# Design review: a minibinder against a Mucilaginibacter Rieske protein

The target is a Rieske domain-containing protein from Mucilaginibacter, and the sequence used may represent just one domain.

Target sequence: MIASAGVAIGSLASCSTLPVYQTAISNQTVTVPASLFEKSNLQIIQPKNLYYNIALKKENDGSYTALLLRCTHADNQLITTGNGYKCTLHGSAFNQEGQVTIGPAEKPLHKYPTEINNGQIIIHLS

The starting binder is a 64-residue helical design: GEELYRKLPEKVREKFFNFFYRDKQDKYAGEMDGEEFYEFYKENAEEFYRENRDEFYEWLKERQ

Predicted structure:
């Protein structure tokens, strides 16, 4: 196969940054198509009108876990790591389930309720 | 110049890193993970701020 149009398919992203899905908040929810999880069990959701990213993880039982990527110590935006999430302000670290692994944070990441409706994942922010 | 970045409040410096991490990663990060990118950023932050401050303040207005 020859990719002459500069299309970088598949191999470009191996072991690199996670895909980011840009969207917006509407009626205090974020809606994400379930089709994003055909090739990955983790998506980083970037709502335009929310300062923080949301990690959306597909669980083995088909349910979804939505974690607010806000450090529980000082409200900083978390960055992704290979094993979870890290705060660049004071060095707190969280595993993929949102549990603290390195302080000074002491509380797990906030989780949002999710539901699945007609091929869409709905994250309830309130 | 370079003193402008150091004079920013810590919260503003951290927001600039968040902007840079989210919007400029493609230009500068290459294949770095978030931790590697953060270390790279720290070595060059004053230059990055000087080069990108106008975009950063527009980014802030759009997200606030």
């Amino acid at each position: 196969m020859i990719a002459s149009a500069g299309v970088a398919i598949g191999s470009l992203a191996s072991c690199s940054t996670l895909p980011v899905y840009q969207t917006a908040i509407s009626n205090q929810t974020v809606t994400v198509p379930a089709s994003l999880f055909e090739k990955s069990n983790l998506q980083i959701i970037q709502p335009k009108n929310l300062y923080y990213n949301i990690a959306l993880k597909k669980e083995n039982d088909g349910s979804y876990t939505a974690l607010l990527l806000r450090c529980t110590h000082a409200d900083n935006q978390l960055i992704t790591t290979g094993n979870g999430y890290k705060c660049t302000l004071h060095g707190s670290a969280f595993n993929q389930e949102g549990q603290v692994t390195i302080g000074p944070a002491e509380k797990p990441l906030h989780k949002y309720p999710t539901e699945i409706n007609n091929g869409q994942i709905i994250i309830h922010l309130s | 110049g370079e003193e402008l970045y150091r004079k920013l409040p810590e919260k503003v410096r951290e927001k600039f890193f968040n902007f840079f991490y989210r919007d400029k990663q493609d230009k500068y990060a290459g294949e770095m993970d978030g931790e590697e990118f953060y270390e790279f950023y720290k070595e060059n932050a004053e230059e990055f701020y000087r080069e990108n401050r106008d975009e950063f303040y527009e980014w802030l207005k759009e997200r606030q």

The site combines strands and loops. The target's strands supply Q46, P47, I79 to T81 and K86, while its loops supply K48 to N53, N76 to L78 and T88 to H90.

All structures and binding outcomes here are computed, and none is measured. Each trial mutates the parent, meaning the best design so far, and is compared with it.

## Trial 1: K15Q

With K15Q, predicted binding is essentially unchanged. On the binder's helix 1, K15 rests against target Y51, whereas glutamine finds no lasting partner. The binder shifts, its G34 gaining a backbone hydrogen bond with target T80 as its E35 stops packing against target K86. The lysine contact appears dispensable, but the starting design remains the parent.

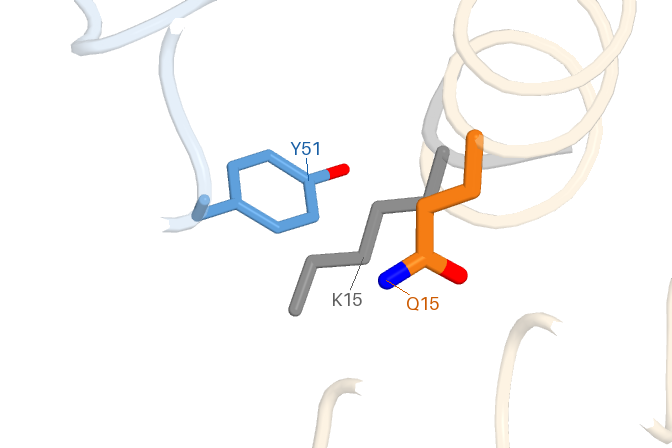
K15Q, with the old side chain in gray, the new one in orange and target Y51 in blue. Here and below, any dashes link polar atoms that lie close in one sampled model; the text counts only contacts that most of the models share.

## Trial 2: F17A

F17A is predicted to impair binding. The phenylalanine on helix 1 covers target I79 and T88, and with alanine the binder cannot be placed reliably. A methyl group is probably too short to shield this largely nonpolar patch.

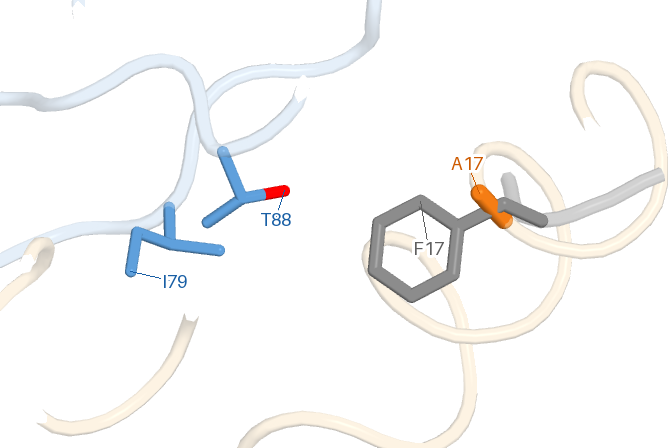
F17A beside target I79 and T88.

## Trial 3: E10W+E14R+Y38K

The modelled interface deteriorates with E10W+E14R+Y38K. In the parent, E10 and E14 on helix 1 lie against target L89, and E14 hydrogen-bonds to target N76 and T88. Binder Y38, on helix 2, bonds to the backbone of T88. The variant has no dependable binding geometry. Its added positive charge may disturb this polar network, but no single mutation can be blamed.

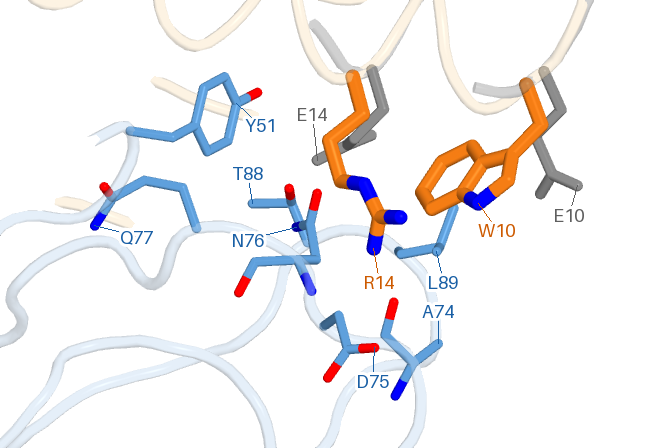
E14R and E10W overlaid on the parent's pose, near target N76, T88 and L89.

## Trial 4: N18Y+R22D+E35Q

N18Y+R22D+E35Q is predicted to destabilize the complex. Binder N18 hydrogen-bonds to target Y51, binder R22 bonds to that residue's backbone, and binder E35 forms a salt bridge with target K86. Afterwards the binder's placement is uncertain. Disrupting these polar contacts together is a plausible cause, though their individual shares are unknown.

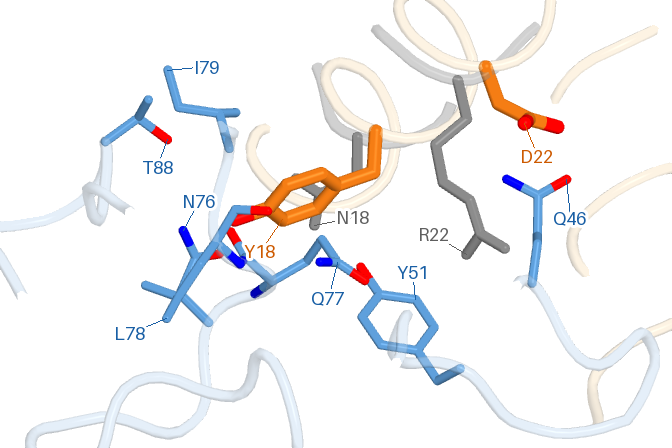
N18Y and R22D overlaid on the parent's pose, near target Q46, Y51 and Q77.

## Trial 5: G34Y

Predicted binding is reduced by G34Y. This helix 2 glycine only grazes target I79 and T80, and the tyrosine variant yields no convincing complex. The helix probably passes too close to the target strand to admit a ring.

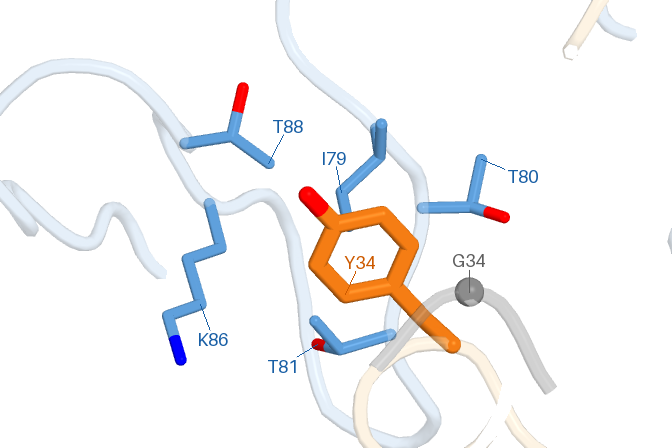
G34Y overlaid on the parent's pose, by target I79, T80 and T81.

## Trial 6: Q25N

Q25N is predicted to impair binding. The helix 1 glutamine merely brushes target T17, yet shortening it by a methylene leaves the docking uncertain. The contacts do not explain this result.

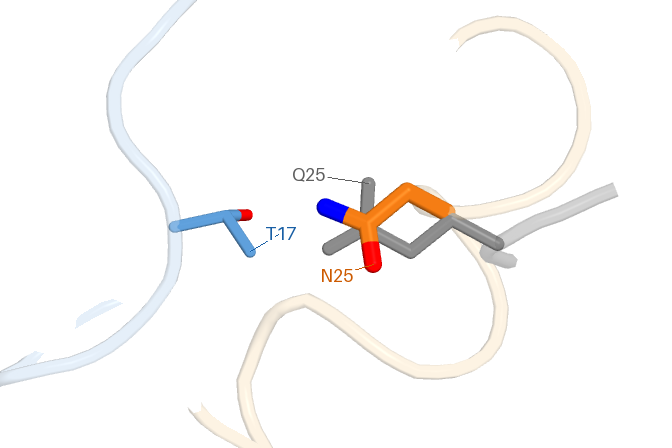
Q25N overlaid on the parent's pose, with target T17.

## Trial 7: E31Q+Y38I+F48L

With E31Q+Y38I+F48L, the modelled interface improves, and this variant becomes the parent. Binder I38 gives up tyrosine's hydrogen bond to the target T88 backbone but sits against both I79 and T88, a reasonable setting for a branched hydrocarbon. In the binder's loop, Q31 now skims target T17, while binder position 48 has no persistent target contact before or after.

The binder also moves. Its E14 and N18 gain hydrogen bonds to target Y51, the latter through Y51's backbone, and its Y21 meets target Q77. Binder E14, K15 and E35 lose their packing against target L89, Y51 and K86, respectively. This trial alone cannot credit any one mutation.

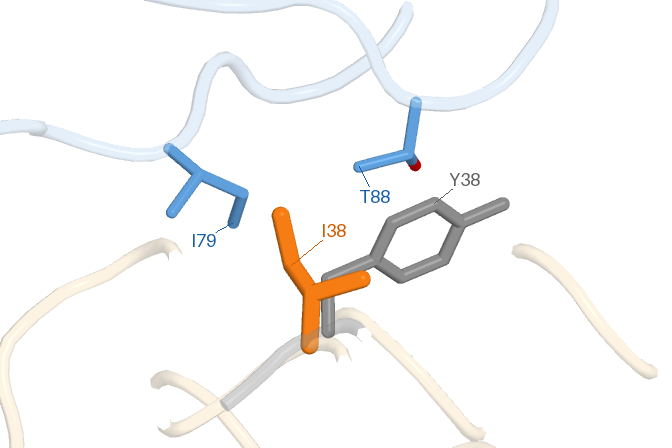
Y38I next to target I79 and T88.

## Trial 8: E35R

E35R is predicted to destabilize the complex severely. Binder E35 now leans on target T81, and arginine leaves no trustworthy pose. Because this parent already lacks the salt bridge to target K86, repulsion from that nearby lysine or excess bulk is a likelier explanation.

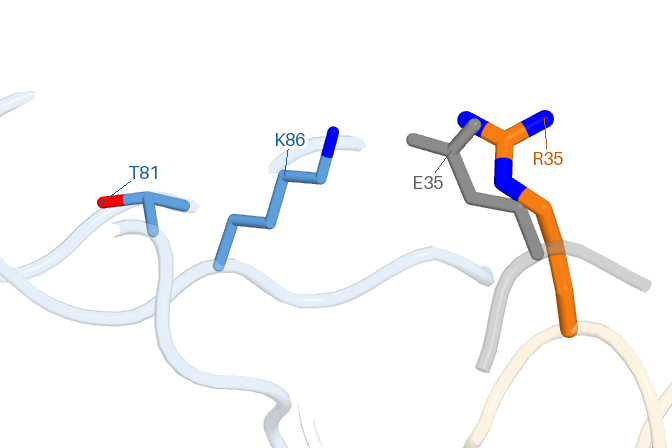
E35R with target T81 and K86.

## Trial 9: I38Y

The reversion I38Y leaves predicted binding about the same. Tyrosine keeps the packing against target I79 and T88 and restores the bond to the T88 backbone, for no net benefit. This suggests that the gain in trial 7 owes more to E31Q, F48L or both. The parent keeps I38.

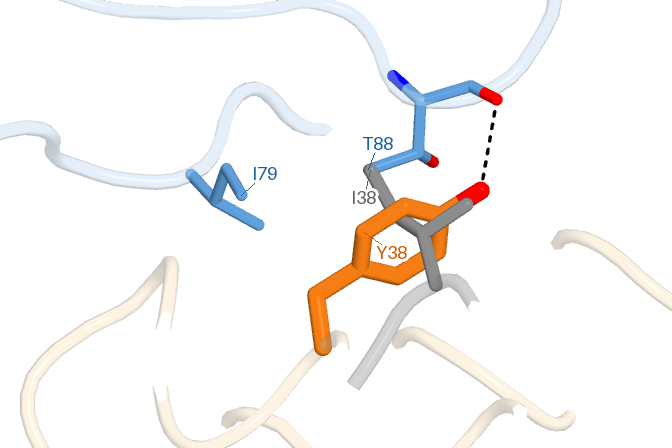
I38Y alongside target I79 and T88.

## Trial 10: R22N

Predicted binding is sharply reduced by R22N. Binder R22 lies along target Q46 and N53, hydrogen-bonding to N53 and to the backbones of target P47, L50 and Y51. With asparagine, no bound arrangement is well defined. It probably lacks the reach and spread of donors that let arginine engage this loop's carbonyls.

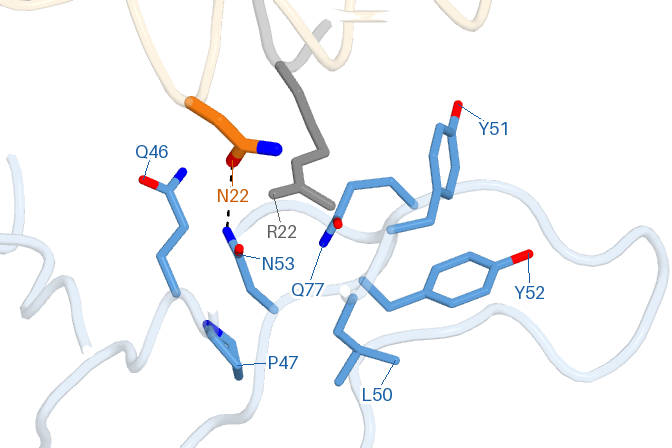
R22N among target Q46, P47, L50, Y51 and N53.

## Trial 11: R63W

R63W is predicted to improve binding greatly and is carried forward. Near the end of helix 2, arginine's hydrogen bond to the target K48 backbone gives way to tryptophan packing across target N49, L50 and Y51. The broad indole likely buries more of this loop.

Elsewhere, binder E14 settles against target Y51 and binder I38 against target K86. Binder N18 and R22 lose their hydrogen bonds to the side chains of target Y51 and N53, respectively.

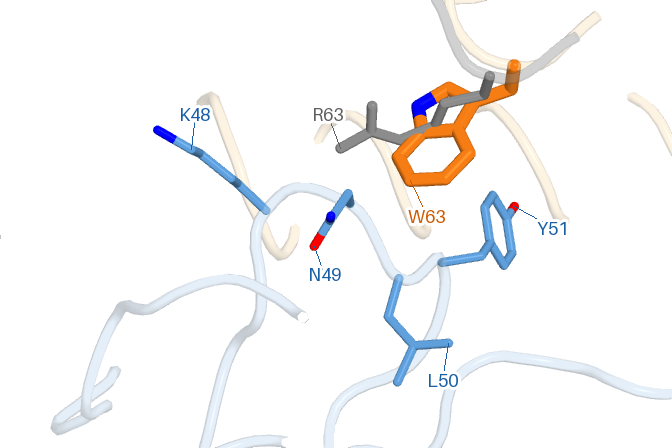
R63W beside target K48, N49, L50 and Y51.

## Trial 12: W59F

With W59F, the modelled interface deteriorates markedly. This helix 2 tryptophan presses against target Y51, and the phenylalanine variant cannot be positioned with confidence. Aromatic character alone seems insufficient, perhaps because the smaller ring covers less of the tyrosine.

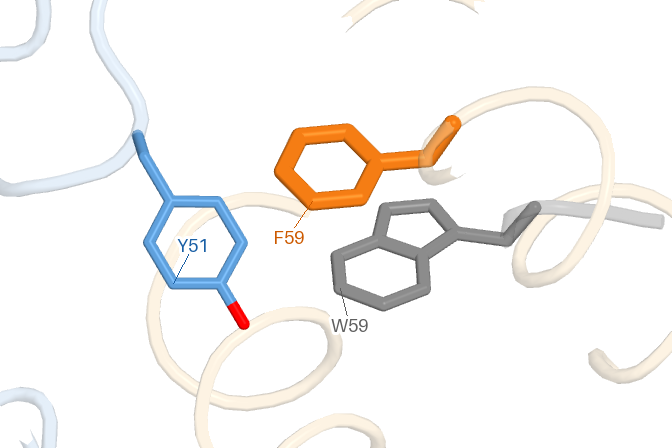
W59F with target Y51.

## Trial 13: E10S+E14K+Y28F

E10S+E14K+Y28F is predicted to impair binding heavily. Binder E10 touches target L89 and hydrogen-bonds to H90, and serine keeps neither contact. Binder E14 bonds to target Y51 and the Q77 backbone, whereas lysine only rests on target L89. In the binder's loop, position 28 exchanges a glancing contact with target S4 for packing against target I9.

As the binder shifts, its G34 gains a backbone bond with target T80, but its N18 loses the target Y51 backbone and its R22 leaves target Q46. Losing the glutamates' hydrogen bonds may explain the decline, although no mutation is isolated.

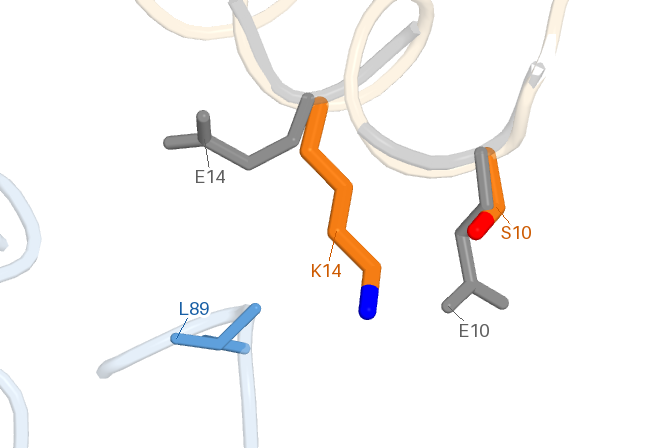
E14K and E10S near target L89, with the parent overlaid on the variant's pose.

## Trial 14: F40L

F40L reduces predicted binding. The helix 2 phenylalanine has only a marginal contact with target I2, which leucine loses. The binder repositions, and its N18 and R22 regain hydrogen bonds to target Y51 and N53. These contacts do not readily account for the decline.

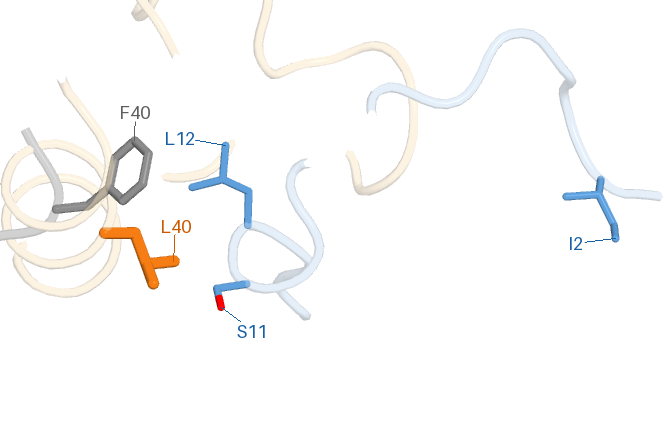
F40L with target I2, S11 and L12.

## Trial 15: F40M

F40M is predicted to destabilize the complex. Methionine also loses touch with target I2, the pose changes, and binder E14 loses its bond to the target Q77 backbone. Since both nonaromatic replacements move the binder, the ring may help maintain its shape or orientation.

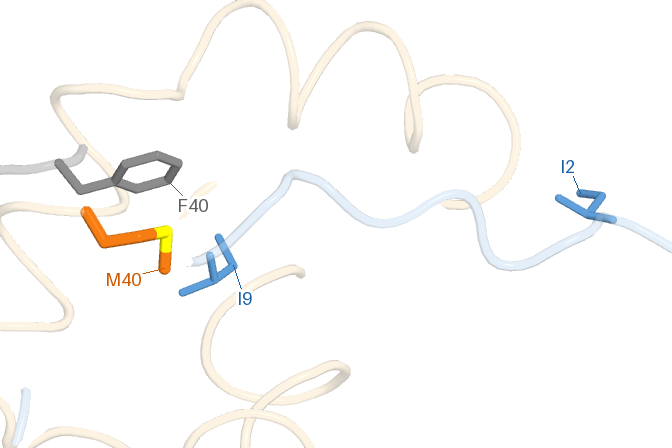
F40M with target I2 and I9.

## Trial 16: F17M

F17M is predicted to stabilize the complex and is kept. Methionine retains contact with target I79 but releases T88 as the binder adjusts. Taken with F17A, this suggests that the position needs a substantial nonpolar side chain, and that a flexible one may fit more easily than a ring.

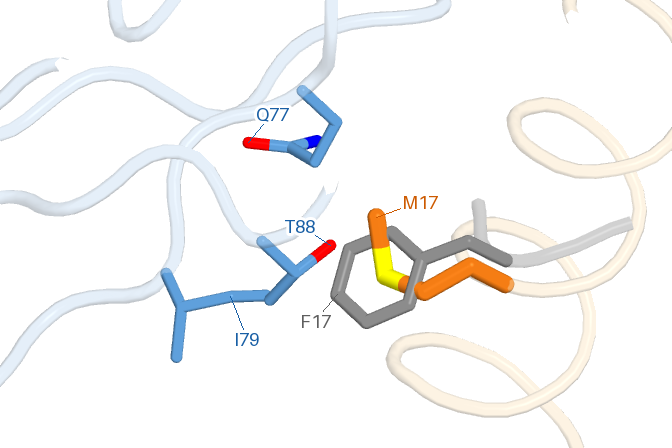
F17M near target Q77, I79 and T88.

## The resulting design

The best design carries F17M+E31Q+Y38I+F48L+R63W. Its predicted binding is far better than that of the starting design, and its interface is modelled with confidence.

Final sequence: GEELYRKLPEKVREKFMNFFYRDKQDKYAGQMDGEEFIEFYKENAEELYRENRDEFYEWLKEWQ

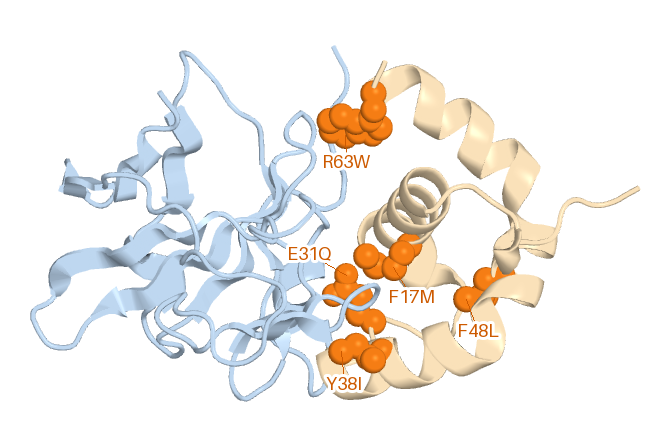
The whole final complex, with the target in pale blue, the binder in pale orange and side chains that differ from the start as orange spheres.

## What this target wants from a binder

The predictions favor surrounding the target's Y51 loop with tryptophans at binder positions 59 and 63 and an arginine at 22 that reaches its backbone. Binder E14 and N18 bridge target Y51 and Q77, and binder E10 engages target H90, although these binder positions are tested only in combinations.

Around target I79, the models favor nonpolar cover: methionine at binder position 17 and isoleucine or tyrosine at 38, alongside the untested binder Y21 and F37. They also favor keeping binder G34, E35, Q25 and F40, even though the last two hardly meet the target.

The predictions argue against alanine at binder position 17, a bulky ring at 34, arginine at 35, and smaller side chains at 22 or 59. An extra hydrogen bond does not by itself improve predicted binding.